Reshaping a minibinder against a bacterial dipeptidylpeptidase IV N-terminal domain-containing protein

Our target is a bacterial dipeptidylpeptidase IV N-terminal domain-containing protein: MLRHRSPRLLTATVAALALTAAGSFAADKLPASLAGDLGQPTGKIAFIRGGNIWIMNANGSDQFKVSEVGNADGRISWSPDGRRLAFTRSGQVTLKAPDNLGGKHKVYDIFLAYLDSAEAGKTFWWYRLTDDLGSRDPEWGPDGTITFTKDMNANTVNALLPNYQICTMNEDGDDFEILRKDWQNLPKFFTTPSVSPDGKIAFVLLDPKEGPVGIGILPKRHFMAPMDSIIAQVETMRGNVAPSWSPDGKWLAYVKNSLTEGGLYIATPDLSKKYLVFEPPVGATMSVRTPSWSPNSKWLTFGTTDGSIWVVDITGQKPRRISGPGTDSAPAWSKGMPKKK

We start from this 94-residue minibinder: MIKLYYLLKRLLDAADDGEDIEELFEELEEALDEVAEEYKDNEDIKDEIELLKNYLKWTKKQYKKNKDTNNDFMIMLIMRMIFFIVILMFFEMQ

Co-folded model of the target and the binder:
């Protein structure tokens, strides 16, 4: 084994410095002629402020706290009927391990919140969906299936050596399935899924030593493909994270992974055409987080590392800050107006 | 936090080559103190940084007690720190 692994060789995974410095070739913005009718950015946006779930109109008006859940963390996903939110809560366990890692260790589980009585300041109900200390980043699909990331080593003797996999369950927390059956023997992990309307799963392949390798796209039935094939595919999307399918399935939103200058992009499903949607201002030293699509697939909301939430159309024209700067994060656009039965 | 990750990879390479890594532990402790100060008000990661500081302190103690032993155990301890920081950075970037 040659011992020429220098720290510089790791820049392609978590240290985005080499990727951003090596020449991000700017993609063009989507021409208006290809965007079609943009409509209006209507609906509701759920987001996290101070560990609690808030909702506002897509123009930033009428912001209100939905629930004092505490420790809300990461992505929020609306149920198909708009009456519930799936979200992650972090918690802590104290490790008393013999290997002297005593201290608080952050853990995660998935919860649901009801929105039926959000009006007039009523307290919303919320409840636990998982109790495994490792489930996070839920996506609620149109058939009620929740697709999520799970640390398979959470709550085990190996808790400090995480093993992330993409899993599914129904909205009652039953019918649990791990998409990659040979997960214990893999050198790399599957994380942060987004499911298209036709069942393609976009994900980030994560190397536990090197960080995110890139974005892959596989239909569920192909998740047992050989790892070398998957690695080759994700390498074509090296330097990208946070995939999010548009509701119409025509676009995959993603973020160029950069600690200082990450931008928002959209691509056709075959990744043959890529367009810039939002690039932080020169010198702003901010990065895009958690893109989420409007119901008509013509608008995106996203967070930035300064604690702001933004809205922009797919042509990338006239991005608007609708909250912050401050402590806001993880915006999720409703799938439509909440409906009563 | 990139500086911390870079130093951890240097520590791993030096340990794997059998080099004296005592100075690198000191550089890591300084870098970790800087990260702890930078994120002291971030409730999402400040406790995780403190856990990492405790783990580094313990690892340094094991190194000093066992300088002449097989490095496989030390390499495993360093790898745990790398996994920890990689995961923390990845989810921060999402």
């Amino acid at each position: 084994m040659l011992r020429h692994r220098s720290p510089r060789l790791l820049t392609a995974t978590v240290a985005a410095l080499a990727l951003t410095a090596a020449g991000s070739f700017a993609a063009d913005k989507l021409p208006a002629s290809l965007a079609g009718d943009l409509g209006q950015p209507t609906g509701k946006i759920a987001f996290i402020r101070g560990g609690n779930i808030w909702i506002m109109n897509a123009n930033g008006s009428d912001q209100f706290k939905v629930s004092e859940v505490g420790n809300a963390d990461g992505r929020i996903s609306w149920s198909p009927d708009g009456r519930r939110l799936a979200f992650t809560r972090s918690g802590q366990v104290t490790l008393k391990a013999p290997d002297n890692l005593g201290g608080k260790h952050k853990v995660y589980d998935i919860f649901l919140a009801y929105l039926d009585s959000a009006e007039a300041g009523k307290t919303f109900w919320w409840y636990r969906l998982t109790d495994d200390l490792g489930s996070r980043d839920p996506e609620w699909g149109p058939d009620g299936t929740i697709t999520f990331t799970k640390d398979m080593n959470a709550n085990t003797v190996n808790a400090l050596l995480p093993n992330y996999q993409i899993c599914t369950m129904n909205e009652d927390g039953d019918d649990f399935e791990i998409l990659r059956k040979d997960w214990q023997n893999l050198p790399k992990f599957f994380t942060t899924p987004s499911v298209s309307p036709d069942g393609k799963i976009a994900f980030v392949l994560l190397d536990p030593k090197e960080g995110p390798v890139g974005i892959g796209i596989l239909p569920k039935r192909h998740f047992m493909a050989p790892m070398d094939s998957i690695i080759a595919q994700v390498e074509t999307m090296r330097g990208n994270v946070a995939p999010s399918w548009s509701p119409d399935g025509k676009w995959l939103a993603y973020v160029k992974n950069s600690l200082t200058e990450g931008g928002l992009y959209i691509a056709t499903p075959d990744l043959s055409k890529k367009y810039l949607v939002f690039e932080p201002p020169v010198g702003a030293t901010m990065s895009v987080r958690t893109p989420s699509w409007s119901p008509n697939s013509k608008w995106l909301t996203f967070g930035t590392t300064d604690g702001s939430i933004w809205v922009v159309d797919i042509t990338g024209q006239k991005p608007r800050r609708i909250s912050g700067p401050g402590t806001d994060s993880a915006p999720a656009w409703s799938k439509g107006m909440p409906k009563k039965k | 936090m990139i500086k911390l990750y870079y130093l951890l990879k240097r520590l791993l390479d030096a340990a794997d080559d059998g080099e004296d890594i005592e100075e690198l532990f000191e550089e890591l402790e300084e870098a970790l103190d800087e990260v702890a100060e930078e994120y002291k008000d971030n409730e999402d990661i400040k406790d995780e940084i403190e856990l990492l500081k405790n783990y580094l302190k313990w690892t340094k103690k094991q190194y000093k007690k066992n300088k002449d032993t097989n490095n496989d155990f030390m390499i495993m301890l360093i790898m745990r720190m790398i996994f920890f920081i990689v995961i923390l950075m990845f989810f921060e970037m999402q």

Every structure here, and every gain, loss or tie in binding, is a computational estimate rather than a measurement.

We begin with F90Q, in the binder's fourth helix, where F90 rests against the target's T191, T192, V204, L206 and P212. According to the prediction, this variant binds far worse than the starting design. No reliable placement on the target emerges, so we have no new contacts to inspect. Probably a flexible, polar glutamine cannot replace an aromatic ring in these largely nonpolar surroundings. We keep F90.

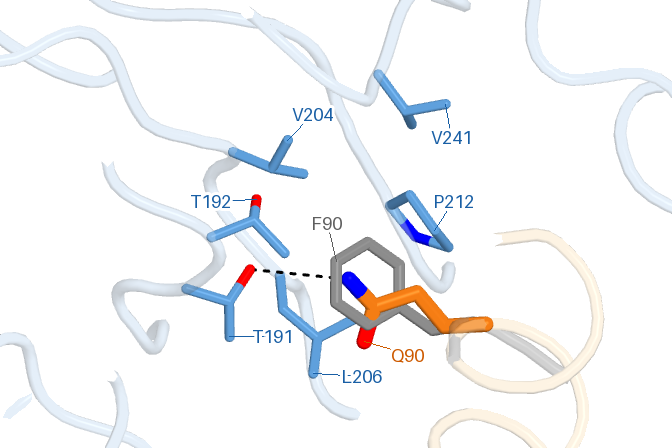
F90Q beside the target's T191, T192, V204, L206 and P212, with the old side chain in gray, the new one in orange and target residues in blue. The close-ups each come from a single predicted structure, whose polar contacts are dashed; the description keeps to bonds found in a majority of the models.

Next we take Y5H with I87V. In the first helix, Y5 touches the target's L10 and hydrogen-bonds to the backbone of its K209; in the fourth, I87 lies against the target's P162 and Y164. Modelled in complex, this variant seems the stronger binder. H5 keeps the backbone bond and trades L10 for E210, while V87 retains only Y164. The binder's K9 and L12 now reach K209, and its W58 bonds to the backbone of the target's D99. The smaller side chains may let the helices settle closer, though we cannot credit either alone. This becomes our working design.

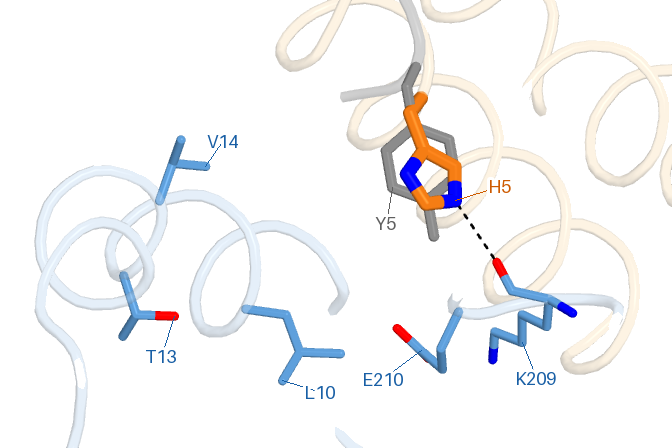
Y5H, with the target's L10, K209 and E210.

Now consider D17E, at a first-helix position that makes no lasting contact with the target. The predicted result: essentially no change in binding. E17 makes no lasting contact either, and the same charge on a slightly longer side chain presumably matters little here. We stay with D17.

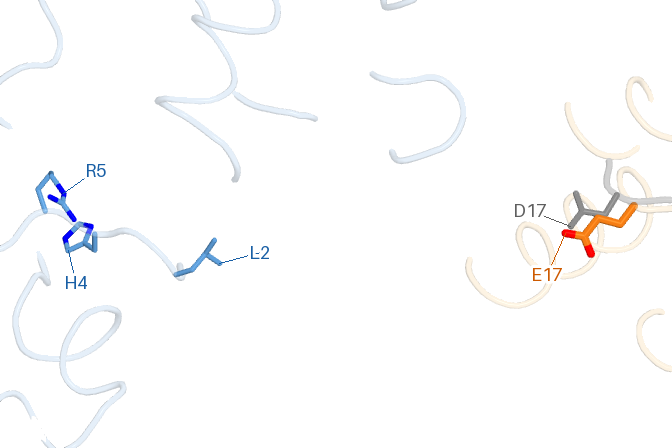
D17E, with the target's L2, H4 and R5.

Back in the fourth helix, we try I82V, where the isoleucine leans on the target's K209. The mutation strengthens predicted binding. V82 leans on the same lysine, so the contacts do not explain the gain; perhaps one carbon fewer makes for an easier fit. We carry V82 forward.

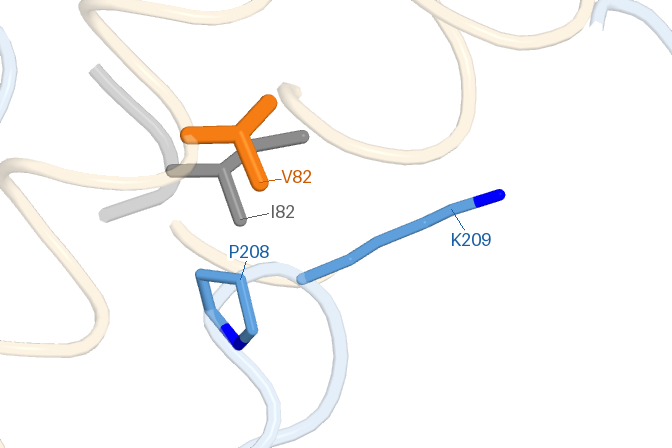
I82V, with the target's P208 and K209.

We move to the third helix for E48V and L51F. E48 only grazes the target's K106, and L51 sits against its H105. Compared with the working design, this binder shows a loss of computed affinity. V48 has no stable contact, while F51 touches L101 and G102 as well as H105. Notice that touching more of the target need not help. The ring may be too bulky, or valine may be a poor substitute for a helix-friendly acid near a lysine. We keep neither.

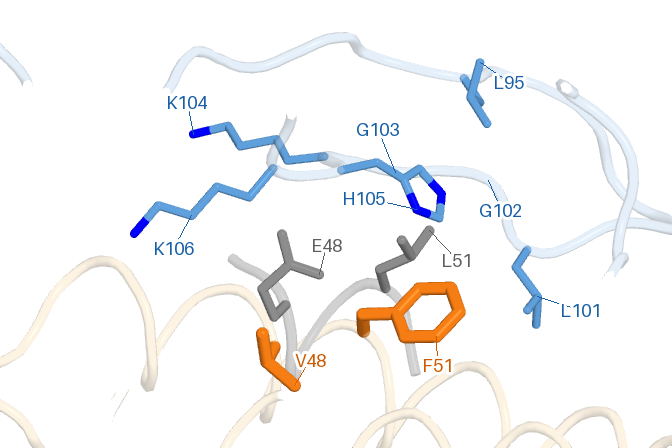
L51F and E48V, with the target's L101, G102, H105 and K106.

Then comes E92L, at the end of the fourth helix. The binder's E92 forms salt bridges with the target's K106 and R136 and a hydrogen bond with Y108, though it also sits near the like-charged D73. The prediction has this variant binding far worse than the working design, and it yields no trustworthy arrangement of the complex. Leucine can make none of those polar bonds, which likely outweighs any relief from repulsion by D73. E92 stays.

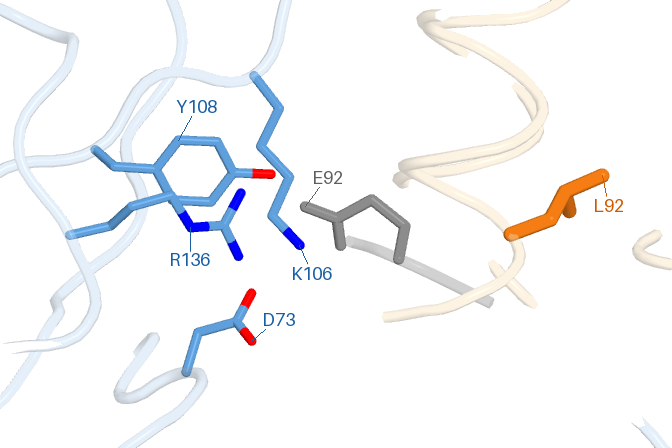
E92L, laid onto the earlier design's pose, with the target's D73, K106, Y108 and R136.

Let us pair E48R with Y55F, both in the third helix. E48, again, just brushes the target's K106, and Y55 has no consistent contact in the working design. Modelled with the target, this variant appears a much weaker binder. It finds no dependable docking position. An arginine near the target's K104 and K106 could be repelled, and both variants that remove E48 lose ground, but each carries a second mutation, so the cause remains open. We set both mutations aside.

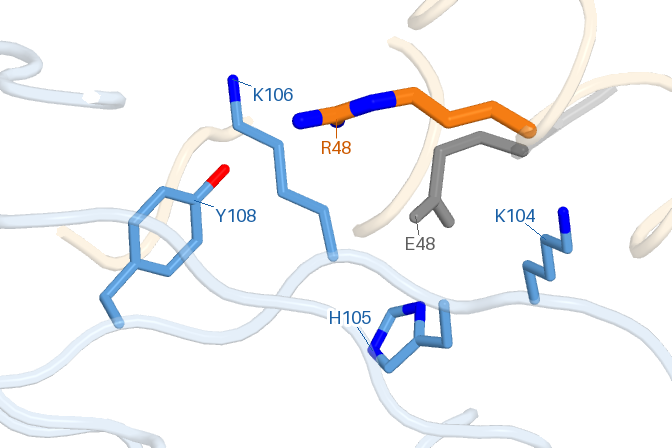
E48R, laid onto the earlier design's pose, with the target's K104, H105, K106 and Y108.

Here we combine L51I, R80M and F83T. L51 touches the target's H105, while on the fourth helix R80 lies against its L160 and L161, and F83 against L161, P162, F189 and P208. The computed verdict: a better binder. I51 adds G103 to its H105 contact, and M80 rests on L161. T83 gives up L161 but keeps the rest and hydrogen-bonds to the backbone of P208. Methionine plausibly suits a leucine-rich surface, and threonine offers both a methyl for packing and a hydroxyl for bonding, but we cannot divide the credit. All three join the working design.

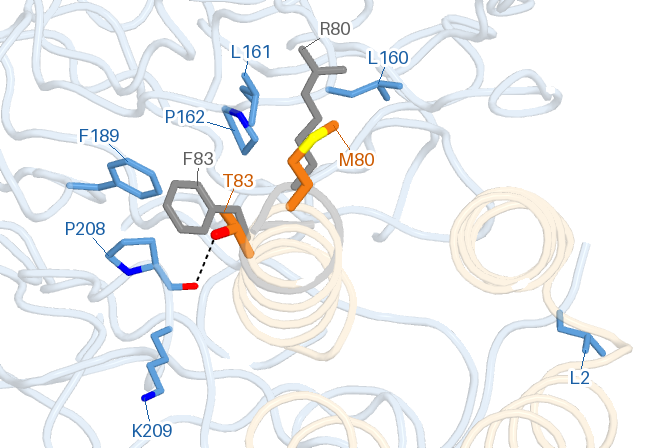
F83T and R80M, with the target's L160, L161, P162, F189 and P208.

We turn to W58V and F84R. From the third helix, W58 covers the target's D99 and L101; from the fourth, F84 hardly reaches its H105. Together the mutations are predicted to strengthen binding. V58 keeps L101, which the binder's L77 now touches too, and R84 hydrogen-bonds to H105 and the backbone of L160. The binder's E48, meanwhile, loses contacts with H105 and the K106 backbone. Arginine's reach may put a nearly idle position to use, and valine may make room around L101, though neither is tested alone. We adopt both.

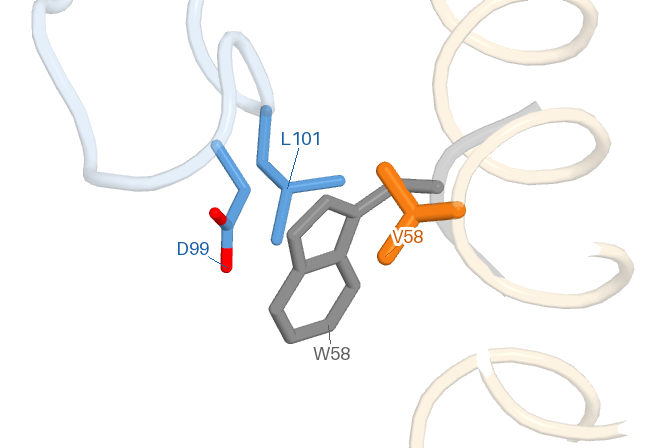
W58V, with the target's D99 and L101.

Now take Y6E, D47G and F91D. Y6, in the first helix, has no persistent contact. D47, in the third, hydrogen-bonds to the target's Q92 and touches its K104, and F91, in the fourth, nestles against its R136, T149, Y164 and T191. Relative to the working design, we see a large loss of predicted affinity. E6 and G47 hold no contacts, while D91 forms a salt bridge with R136 and a hydrogen bond with Y108. The binder shifts: its M1 meets the target, but its I2 leaves L259, and its H5 and K9 lose their contacts with K209. Lost aromatic packing is one possible cause among these changes, and we discard them all.

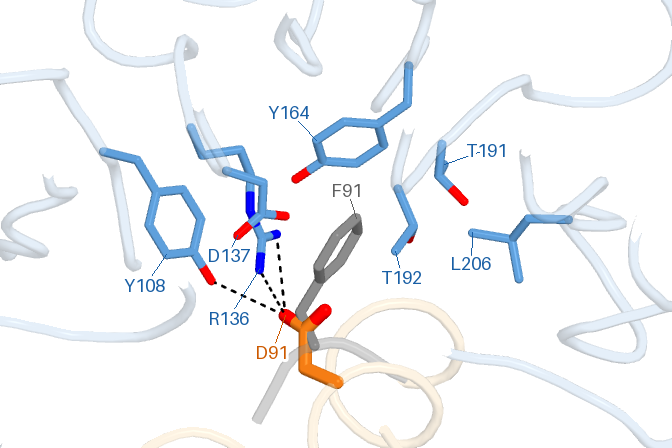
F91D, with the target's Y108, R136, Y164 and T191.

What about F91D alone, replacing the ring that sits against the target's R136, T149, Y164 and T191? According to the prediction, it binds far worse than the working design. D91 again bonds with R136 and Y108, and the binder again shifts and loses the same first-helix contacts. So this mutation suffices for a large loss, probably because a salt bridge cannot repay the nonpolar surface that the ring buried. We retain F91.

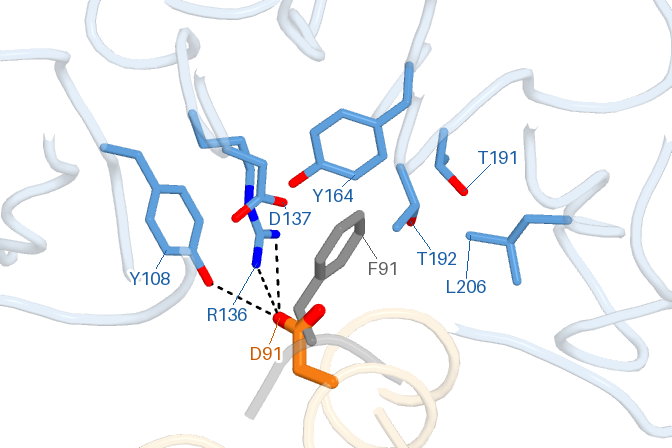
F91D alone, with the target's Y108, R136, Y164 and T191.

Staying on the fourth helix, we try L77H with F90Y. L77 touches the target's L101, and F90 occupies its site among T191, T192, V204, L206 and P212. In the modelled complex, this variant looks far weaker. H77 touches D99 and L101. Y90 hydrogen-bonds to T192 and trades T191 for V241, and the binder moves, rearranging its first-helix contacts. Recalling F90Q, we may suspect that this site dislikes polar groups, although H77 could share the blame. The working design stands.

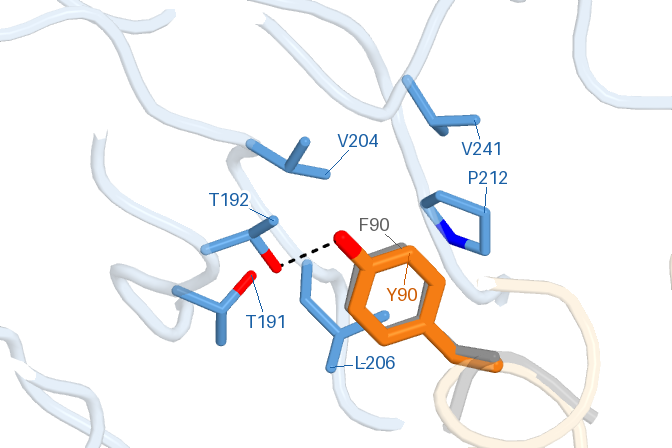
F90Y, with the target's T191, T192, V204, L206, P212 and V241.

Next are I45V and D47G in the third helix, with M76Q in the fourth. Of the old residues, only D47 holds onto the target, through Q92 and K104. The estimate: about the same binding. None of the new residues makes a lasting contact, and the binder's I2 leaves the target's L259. The contacts of D47 thus seem dispensable, unless the other mutations compensate. We carry nothing forward.

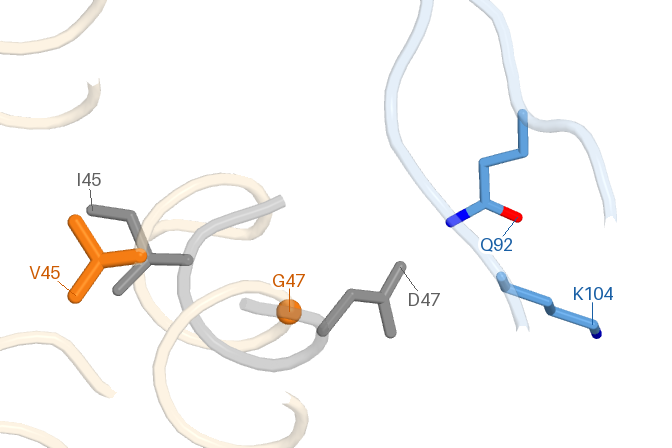
D47G and I45V, with the target's Q92 and K104.

We also look at D47G with M79G. D47 engages the target's Q92 and K104, and M79, in the fourth helix, lies against its P208 and K209. The pair weakens predicted binding. Neither glycine keeps a contact, and the binder shifts, with its H5 and K9 losing their hold on K209. Since D47G was tolerated in other company, M79G is the likelier cause, removing packing and perhaps loosening the helix. We keep neither.

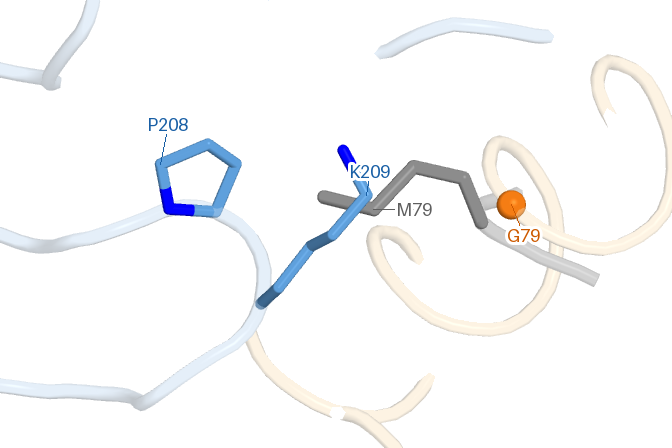
M79G, with the target's P208 and K209.

Our best design therefore carries Y5H, L51I, W58V, R80M, I82V, F83T, F84R and I87V, and is predicted to bind far better than the start: MIKLHYLLKRLLDAADDGEDIEELFEELEEALDEVAEEYKDNEDIKDEIEILKNYLKVTKKQYKKNKDTNNDFMIMLIMMMVTRIVVLMFFEMQ

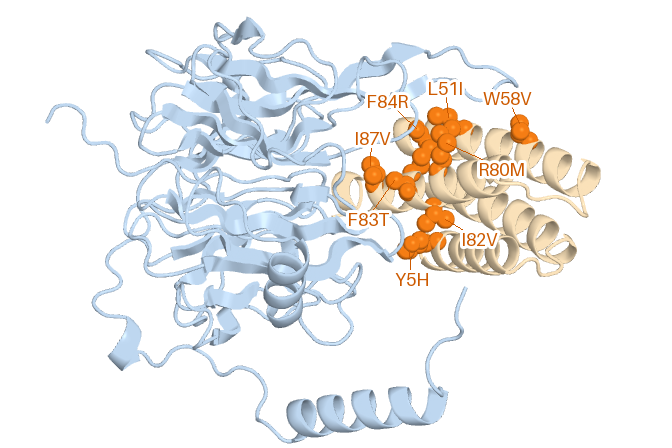
The final complex, with the target in pale blue, the binder in pale orange and side chains that differ from the start as orange spheres.

So what does this target want? The predictions favor a fourth helix anchored by phenylalanine at binder position 90, against the target's V204, L206 and P212; another at 91, against its R136 and Y164; and glutamate at 92, between its K106 and R136. Around the target's P208 and K209, they favor valine at binder position 82 and, on evidence from combined mutations, methionine at 79, threonine at 83 and histidine at 5. Also favored in combination are compact nonpolar residues at 51, 58 and 87, methionine at 80, and arginine at 84 reaching the target's H105. They argue against polar replacements at 90 or 91 and against losing the acid at 92, and more tentatively against removing the acid at 48 or placing glycine at 79.